# Side-chain replacements in a minibinder against a PepSY domain-containing protein

Target, a PepSY domain-containing protein (possibly just one of its domains): MSFTHAANETSSIRTPAGQSLSLGDSYADMQSRMHLSPSSMITHELQEGKNRYLAMDYTYEVENMLYTITIVNDRVKKIEWLNTDQDMQTKITKQ

Starting minibinder, 91 residues: SIKERAKRLAKLIIEEAEKSGLIKKEGKLSKEELKQLEKNLNFLLKLFDKMPESGYSAAQIFKAIVNTIAFFFEISEENARKILIKVLKKL

Backbone model:
Amino acid sequence: MSFTHAANETSSIRTPAGQSLSLGDSYADMQSRMHLSPSSMITHELQEGKNRYLAMDYTYEVENMLYTITIVNDRVKKIEWLNTDQDMQTKITKQ
Amino acid sequence: SIKERAKRLAKLIIEEAEKSGLIKKEGKLSKEELKQLEKNLNFLLKLFDKMPESGYSAAQIFKAIVNTIAFFFEISEENARKILIKVLKKL
């Protein structure tokens, strides 16, 4: 049995501090509005169609939520979230 | 090799960060943190070696290295830039 699913992609989130973070917001906005330190950072190439970007992924672990914020050119390019409690339940429905 | 260059660059960055007094974090990076720093630098050096075919400018790669230092040493981009500039002068 293989457990695999993509994180949920969205254009905005309500941060743990109760503020809004959206696509196009600055890196500084991410830092202040998330109000905690990321648990990891990975540099990689992001491909969207024919376009390639130098991307930095910052991961935030907050309780049962994993947020991944992708920064390109100092701006939020992508916002992903995953509720880690739901991963255990969803693998049963993938028959 | 690029892997050896990434390790040397990481070592020089750590030495400069400690010497400069610009870092807030006491002690050395953990073994896992060092491994992650080296991985990020290895990727960025590969992009630099592939210029101009990579499509990224030296400024983009330089800024990514600055942001990498800022993350691992928990310092501002300005202080990370100062560290990197001093390291590059030694190369």

The site lay mainly on the target's strands, at Ser39 to Glu45 and at Arg52, Tyr53, Leu54, Met56 and Tyr58, bordered by helical Tyr27 and loop residues Pro38, Asn73 and Asp74. The binder met it chiefly with helices 2 and 3 and the loop between them.

All structures and binding effects here were predicted by a model, and experiments might show otherwise. Each mutant was made from and compared with the parent, the best design up to that point. Replacements always refer to the binder.

## Asn40→His/Lys63→Arg/Asn67→Ser

In helix 2, Asn40 hydrogen-bonded to the backbone of target Met41 and Thr43. In helix 3, Lys63 paired with target Asp74 and Asn67 rested on target Met56. The mutant showed a large predicted loss and could not be placed reliably. Histidine may have been unable to copy the amide's bonds to the strand, though the other replacements could also have contributed.

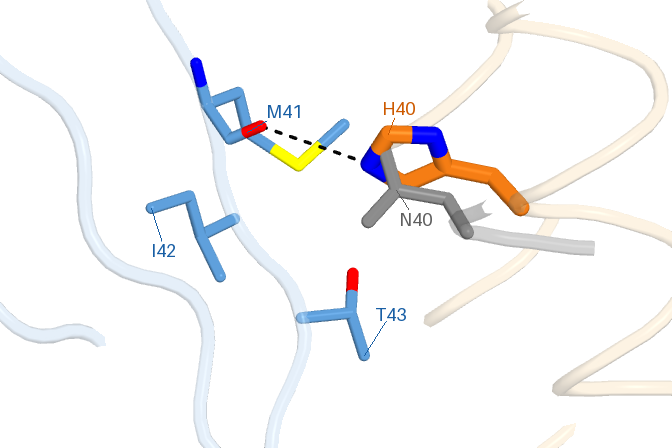
Asn40→His beside target Met41, Ile42 and Thr43, with the old side chain gray, the new one orange and target residues blue. Here and below, any dashes link polar atoms that lie close in one sampled model; the description keeps to bonds found in a majority of the models.

## Phe43→Tyr/Glu53→Asp/Tyr56→Leu

Phe43 of helix 2 lay against target Thr43, His44, Glu45 and Leu54. In the loop, Glu53 grazed target Arg52, while Tyr56 hydrogen-bonded to target Glu45 and covered it, Tyr53 and Leu54. Predicted binding was reduced. The binder adopted another pose, with Tyr43 at target Tyr27 and Asp74, Leu56 on target Pro38, Ser40 and Met41, and Asp53 free. Altering both aromatic residues may have undone the original fit.

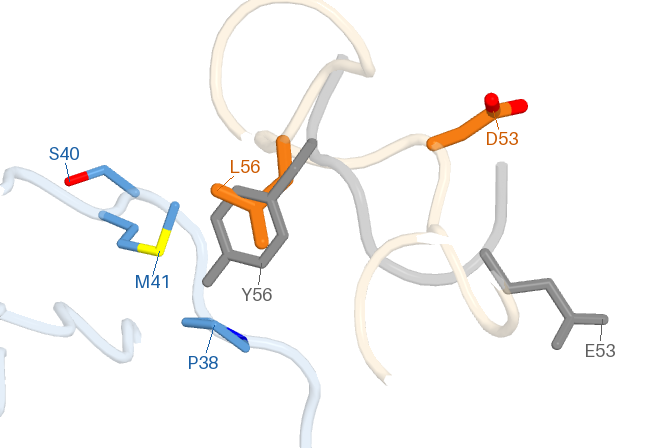
Tyr56→Leu and Glu53→Asp with target Pro38, Ser40 and Met41, the parent superimposed on the mutant's pose.

## Leu44→Val/Ile61→Asn/Phe72→Trp

Leu44 of helix 2 sat on target Thr43 and Leu54; Ile61 and Phe72 only brushed target Leu54 and Met41, respectively. These replacements were predicted to impair binding severely, and no dependable pose emerged. Shorter valine and polar asparagine probably offered the target's leucine less nonpolar cover.

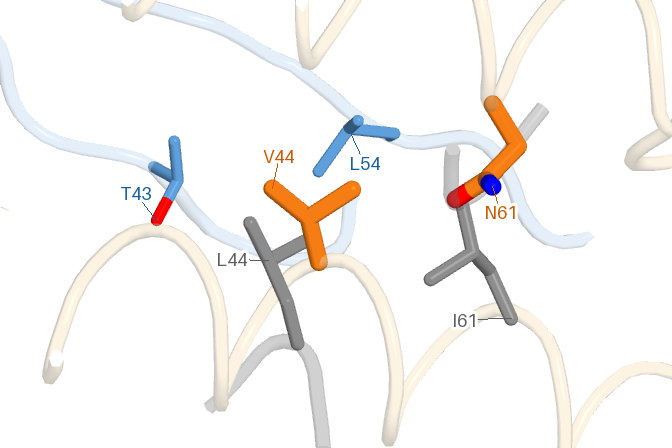
Leu44→Val and Ile61→Asn near target Thr43 and Leu54.

## Tyr56→Phe/Ile61→Gln/Glu77→Gln

Tyr56 bonded to target Glu45, Ile61 skimmed target Leu54, and Glu77 of helix 4 lay on target Tyr27, near the like charge of Asp74. A large predicted loss followed, with the binder's position left uncertain. Any relief of charge repulsion was apparently outweighed, perhaps by putting a polar group at 61 or removing the hydroxyl at 56.

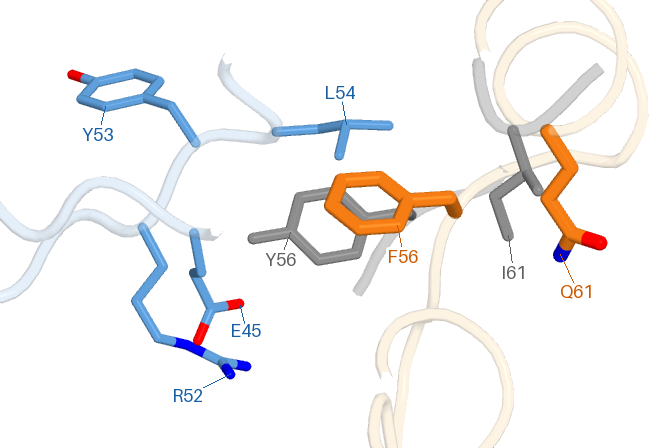
Tyr56→Phe and Ile61→Gln with target Glu45, Arg52, Tyr53 and Leu54, the mutant overlaid on the parent's pose.

## Ser54→Glu/Tyr56→Trp/Ile61→Glu

Ser54 made a backbone hydrogen bond to target Arg52, Tyr56 lay over target Glu45, Tyr53 and Leu54, and Ile61 just reached that leucine. Predicted binding was greatly reduced, and no trustworthy complex formed. Like the other polar replacements of Ile61, glutamate may have disturbed the binder's own packing, although none was tested alone.

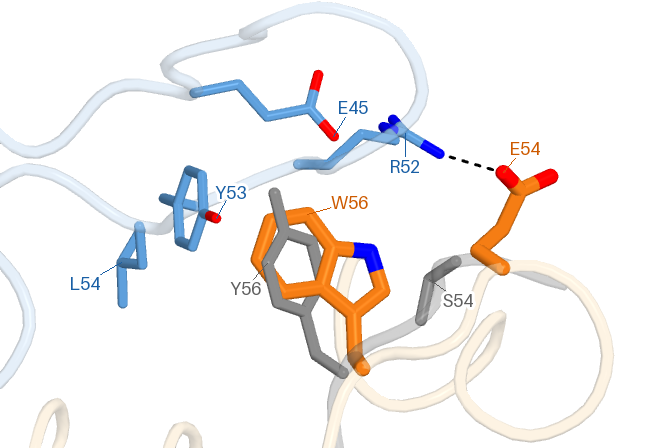
Tyr56→Trp and Ser54→Glu near target Glu45, Arg52, Tyr53 and Leu54.

## Leu22→Lys/Gly55→Asp/Lys63→Ile

Loop residues Leu22 and Gly55 had no lasting target contact, whereas Lys63 formed a salt bridge with target Asp74. The result was a predicted loss. Ile63 and Asp55 only grazed target Asp74 and Arg52, respectively, and Lys22 stayed clear. Binder Asn40 also lost its bonds to the target backbone. Some new packing appeared, but evidently too little to offset the missing polar contacts.

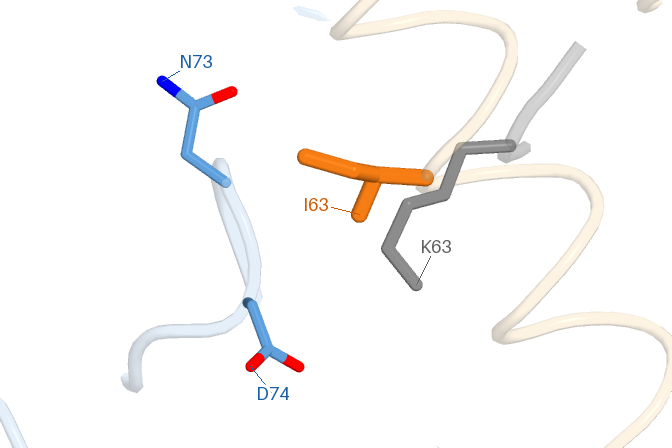
Lys63→Ile beside target Asn73 and Asp74.

## Phe43→Val/Met51→Gly/Asn67→Lys

Phe43 spanned target Thr43 to Glu45 and Leu54, Met51 in the loop had no regular partner, and Asn67 touched target Met56. Predicted binding was improved, and this mutant became the parent. Lys67 kept the Met56 contact and added a salt bridge to target Asp74. Val43 touched only target Thr43, Gly51 touched nothing, and binder Leu47 now reached target Glu45. Lysine plausibly suited this spot because its hydrocarbon stem could lie on methionine while its charged tip met aspartate.

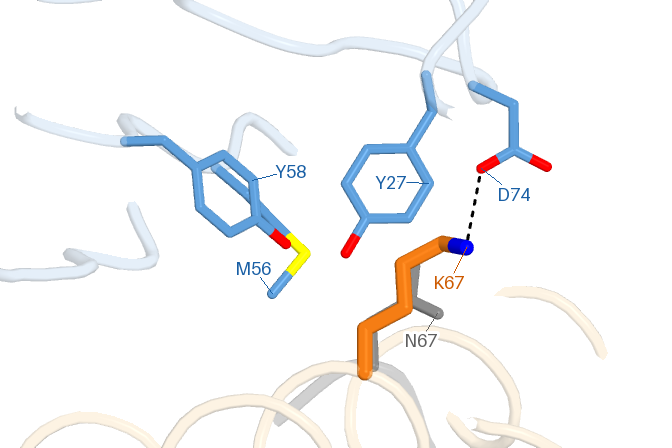
Asn67→Lys among target Tyr27, Met56, Tyr58 and Asp74.

## Val43→Pro/Thr68→Ile/Phe71→Arg

Val43 contacted target Thr43. In helix 3, Thr68 lay on target Met41, and Phe71 covered target Pro38, Ser40 and Met41. The predicted loss was large, leaving no credible pose. Proline could have distorted helix 2, and arginine brought a charge to an uncharged patch.

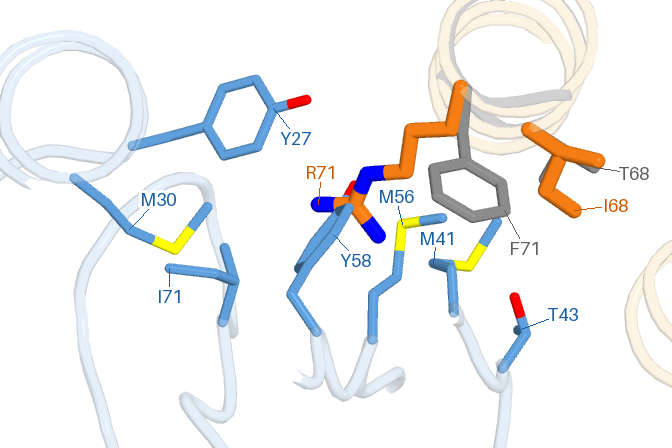
Phe71→Arg and Thr68→Ile near target Tyr27, Met41, Thr43, Met56 and Tyr58, the mutant overlaid on the parent's pose.

## Val43→Ile/Tyr56→Phe/Phe71→Met

Val43 met target Thr43, Tyr56 hydrogen-bonded to target Glu45 and the Tyr53 backbone, and Phe71 sat on the target's Pro38 patch. Though conservative, the replacements were predicted to impair binding sharply, and the binder found no settled position. Giving up the hydroxyl at 56 together with the ring at 71 may have loosened both ends of the interface.

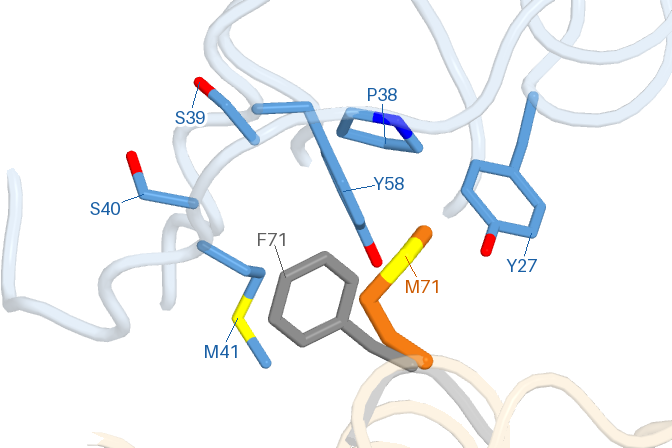
Phe71→Met near target Pro38 to Met41 and Tyr58, the mutant superimposed on the parent's pose.

## Leu47→Arg/Lys67→Ile/Phe71→Leu

Leu47 of helix 2 leaned on target Glu45, Lys67 engaged target Met56 and Asp74, and Phe71 covered target Pro38, Ser40 and Met41. Predicted binding was much reduced, without a reliable docked structure. Isoleucine could not form a salt bridge and leucine lacked phenylalanine's flat face, so helix 3 may have lost much of its hold.

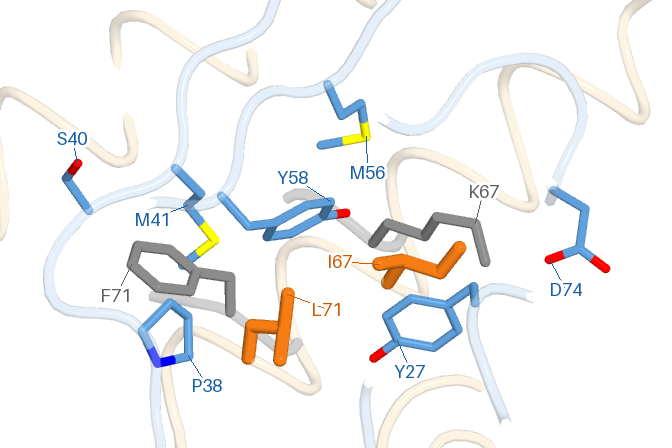
Phe71→Leu and Lys67→Ile near target Pro38, Ser40, Met41, Met56 and Asp74.

## Ile2→Leu/Lys50→Glu/Ile85→Lys

Ile2 in helix 1 and Ile85 in helix 4 made no steady contact, while Lys50 of helix 2 sat near the like charge of target Arg52. This mutant gave a predicted gain and took over as the parent. Glu50 formed a salt bridge with Arg52, and binder Lys46 gained one with target Glu45, although each also lay near a like charge. Binder Tyr56 let go of Glu45. Since Leu2 and Lys85 stayed off the target, turning repulsion into attraction at 50 was the likeliest cause.

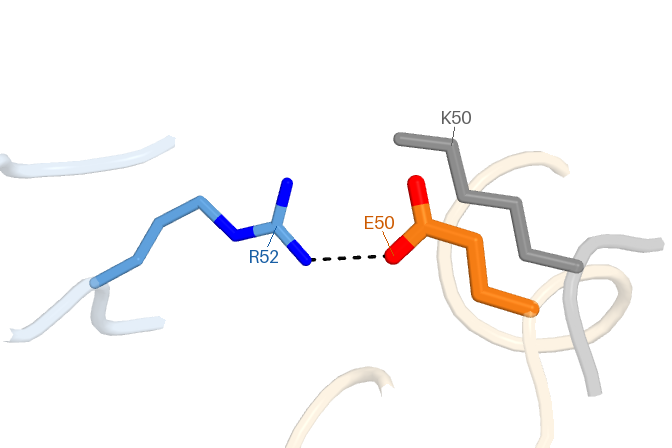
Lys50→Glu beside target Arg52.

## Leu47→Arg/Glu50→Tyr/Phe71→Tyr

Leu47 now rested on target Leu54, Glu50 paired with target Arg52, and Phe71 lay on target Pro38, Ser40 and Met41. A large predicted loss resulted. Tyr71 added hydrogen bonds to the backbone of Pro38 and Ser40, but Tyr50 made no contact. Arg47 paired with target Glu45, close to positive Arg52, and binder Lys46 lost its bridge. The disrupted charge pairing probably cost more than the new bonds returned.

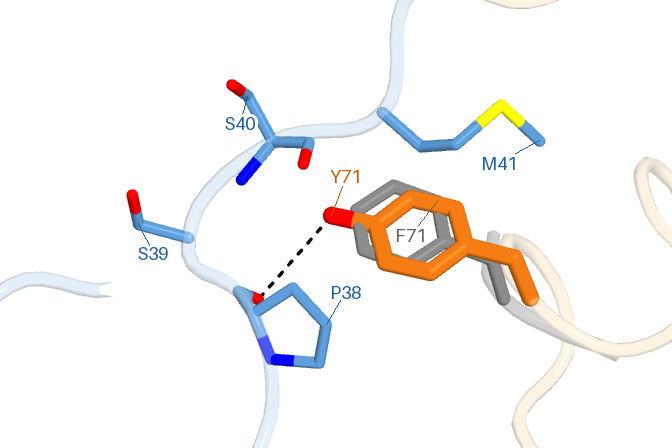
Phe71→Tyr against target Pro38, Ser39, Ser40 and Met41.

## Glu50→Trp/Ser54→Ala/Phe71→Met

Glu50 bridged to target Arg52, Ser54 lightly touched it, and Phe71 occupied the target's Pro38 patch. The combination was predicted to impair binding. Trp50 spread over target Glu45, Arg52 and Tyr53 and hydrogen-bonded to Glu45, while Ala54 and Met71 kept their predecessors' partners. The salt bridges from binder positions 46 and 50 both vanished, suggesting that bulk was a poor substitute for charge here.

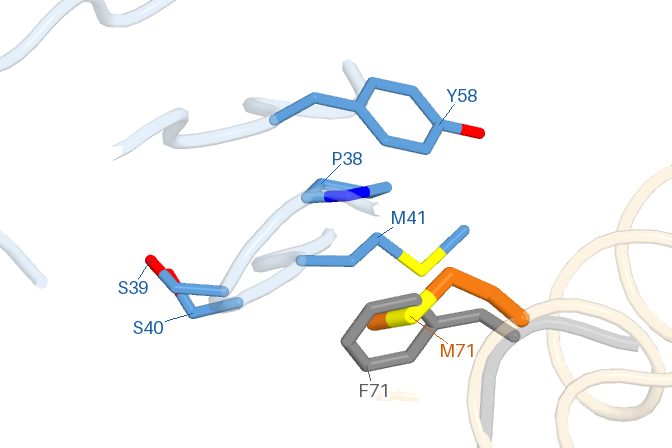
Phe71→Met with target Pro38 to Met41 and Tyr58.

## Tyr56→Ile/Lys63→Asn/Thr68→Asn

In this parent, Tyr56 lay on target Tyr53 and Leu54 and bonded to the latter's backbone. Lys63 no longer held a partner, and Thr68 only skimmed target Met41, Thr43 and Met56. There was a predicted gain, so all three replacements were carried forward. Ile56 preserved the packing, and Asn63 stayed free. Asn68 settled on Met41 and hydrogen-bonded to Thr43, and binder Gln60 bonded to target Asn73. These added polar contacts may explain the gain; a tyrosine at 56 was evidently not essential.

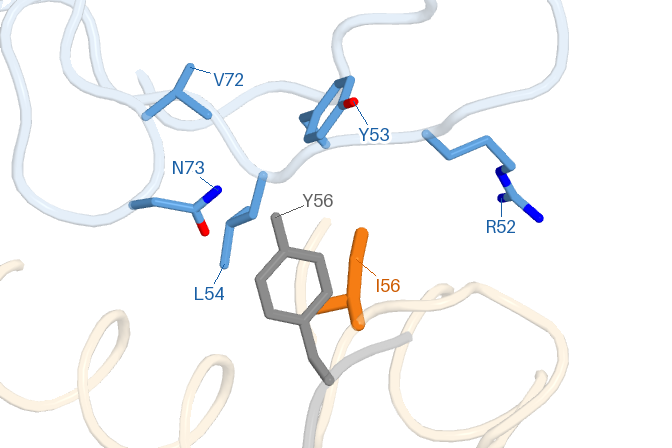
Tyr56→Ile with target Arg52, Tyr53, Leu54, Val72 and Asn73.

## Gln36→Lys/Ser54→Ile/Asn68→Arg

Gln36 of helix 2 brushed target Met41 and Ile42, Ser54 brushed target Arg52, and Asn68 engaged target Met41 and Thr43. Predicted binding was reduced. Lys36 made no contact, and Ile54 lay against Arg52. Arg68 kept the old partners and bonded to the Met41 backbone, while binder Asn40 lost its own bond there and its packing on Ile42. The long arginine may have competed with Asn40 for the strand.

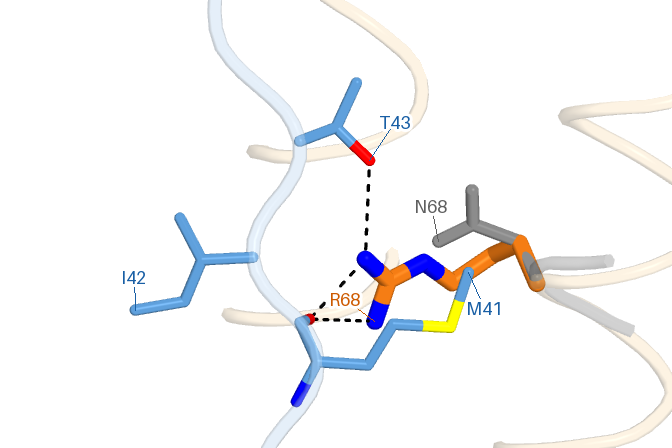
Asn68→Arg beside target Met41, Ile42 and Thr43.

## Lys46→Arg/Ile56→Tyr/Lys67→Ala

Lys46 paired with target Glu45, Ile56 sat on target Tyr53 and Leu54, and Lys67 contacted target Tyr27, Met56 and Asp74. Predicted binding was essentially unchanged, and the parent was retained. Arg46 kept the bridge, Tyr56 hydrogen-bonded to Glu45 and the Tyr53 backbone, and Ala67 touched only Met56. Gains around the loop may have balanced the lost Asp74 bridge.

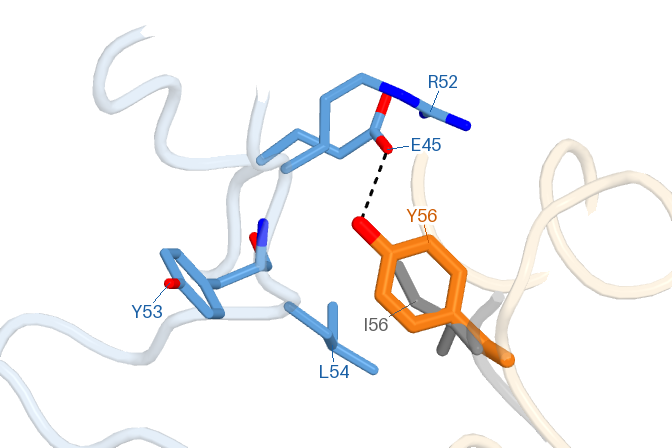
Ile56→Tyr with target Glu45, Arg52, Tyr53 and Leu54.

## Leu47→Met/Glu50→Asp/Ile56→His

Leu47 made glancing contact with target Glu45, Arg52 and Leu54, Glu50 paired with Arg52, and Ile56 lay on target Tyr53 and Leu54. The mutant suffered a large predicted loss. Met47 met Leu54, Asp50 kept the bridge, and His56 retained the packing and bonded to the Arg52 backbone. However, the pose shifted, and binder Lys46, Gln60 and Lys67 lost their polar links. Accommodating the shorter acid or the histidine may have pulled the binder out of register.

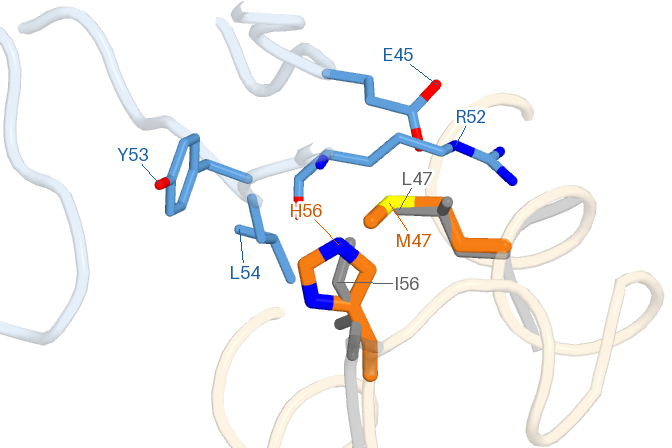
Ile56→His and Leu47→Met near target Glu45, Arg52, Tyr53 and Leu54.

## Val43→Tyr/Leu44→Asn/Glu77→Met

Val43 touched target His44, Leu44 covered target Thr43 and Leu54, and Glu77 grazed target Tyr27. These replacements led to a predicted loss. Tyr43 stretched along target Thr43 to Glu45 and Met77 lay on Tyr27, but Asn44 scarcely reached its partners and binder Lys46 lost Glu45. Weaker packing at 44 and the broken bridge probably outweighed the new contacts.

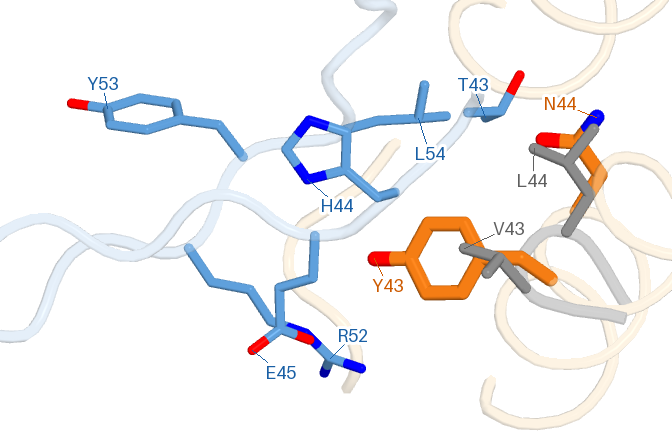
Val43→Tyr and Leu44→Asn near target Thr43 to Glu45 and Arg52 to Leu54.

## Ile56→His/Ala64→Leu/Phe71→Met

Ile56 lay on target Tyr53 and Leu54, Ala64 of helix 3 just reached target Leu54 and Met56, and Phe71 covered target Pro38 to Met41. Predicted binding was heavily reduced. His56 bonded to target Glu45, Leu64 pressed on Leu54 and Met56, and Met71 missed Ser39. Binder Lys46 and Gln60 lost their bonds to target Glu45 and Asn73. Leucine may have crowded the interface, though the contacts did not explain the size of the loss.

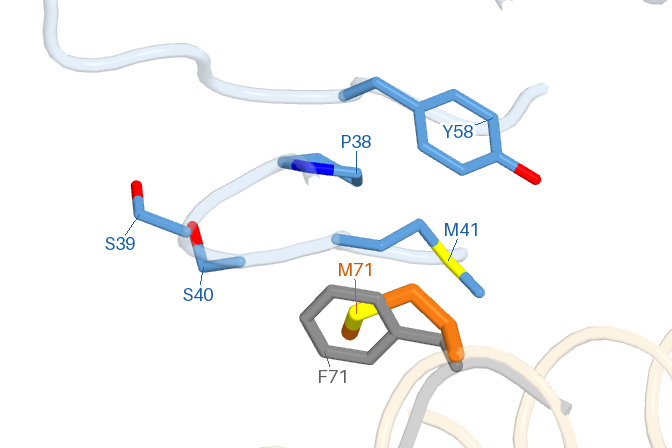
Phe71→Met beside target Pro38 to Met41 and Tyr58.

## The final design

The best design combined Phe43→Val/Met51→Gly/Asn67→Lys, Ile2→Leu/Lys50→Glu/Ile85→Lys and Tyr56→Ile/Lys63→Asn/Thr68→Asn. Its predicted binding was greatly improved over the start, and its interface was modelled with confidence.

Final sequence: SLKERAKRLAKLIIEEAEKSGLIKKEGKLSKEELKQLEKNLNVLLKLFDEGPESGISAAQIFNAIVKNIAFFFEISEENARKILKKVLKKL

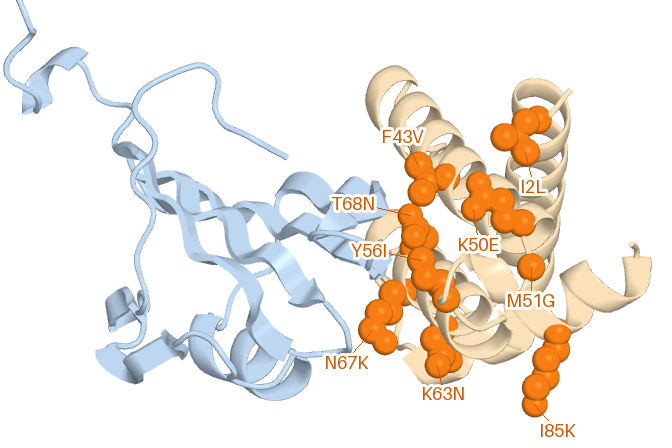
The whole final complex, with the target pale blue, the binder pale orange and side chains that differ from the start as orange spheres.

## What the target wants from a binder

Because replacements always came in groups, single-position preferences remain inferences. Along the target's Met41 to Thr43 strand, the predictions favored short amides: binder Asn40 bonding to the backbone and Asn68 to Thr43. They favored nonpolar cover from Leu44 on target Thr43 and Leu54, Ile56 (or tyrosine) on target Tyr53 and Leu54, and Phe71 on target Pro38 to Met41. Valine sufficed at 43, against target His44.

Around this packing, they favored complementary partners: a positive side chain at 46 for target Glu45, Glu50 for target Arg52, Gln60 for target Asn73, and Lys67 for target Met56 and Asp74, though alanine at 67 was tolerated alongside other changes.

The predictions disfavored mutants that replaced Phe71 or Leu47, shortened Leu44, made position 61 polar, put histidine at 56 or gave up Glu50. New contacts did not pay off when they came at the expense of Asn40's backbone bonds or the salt bridge to target Glu45.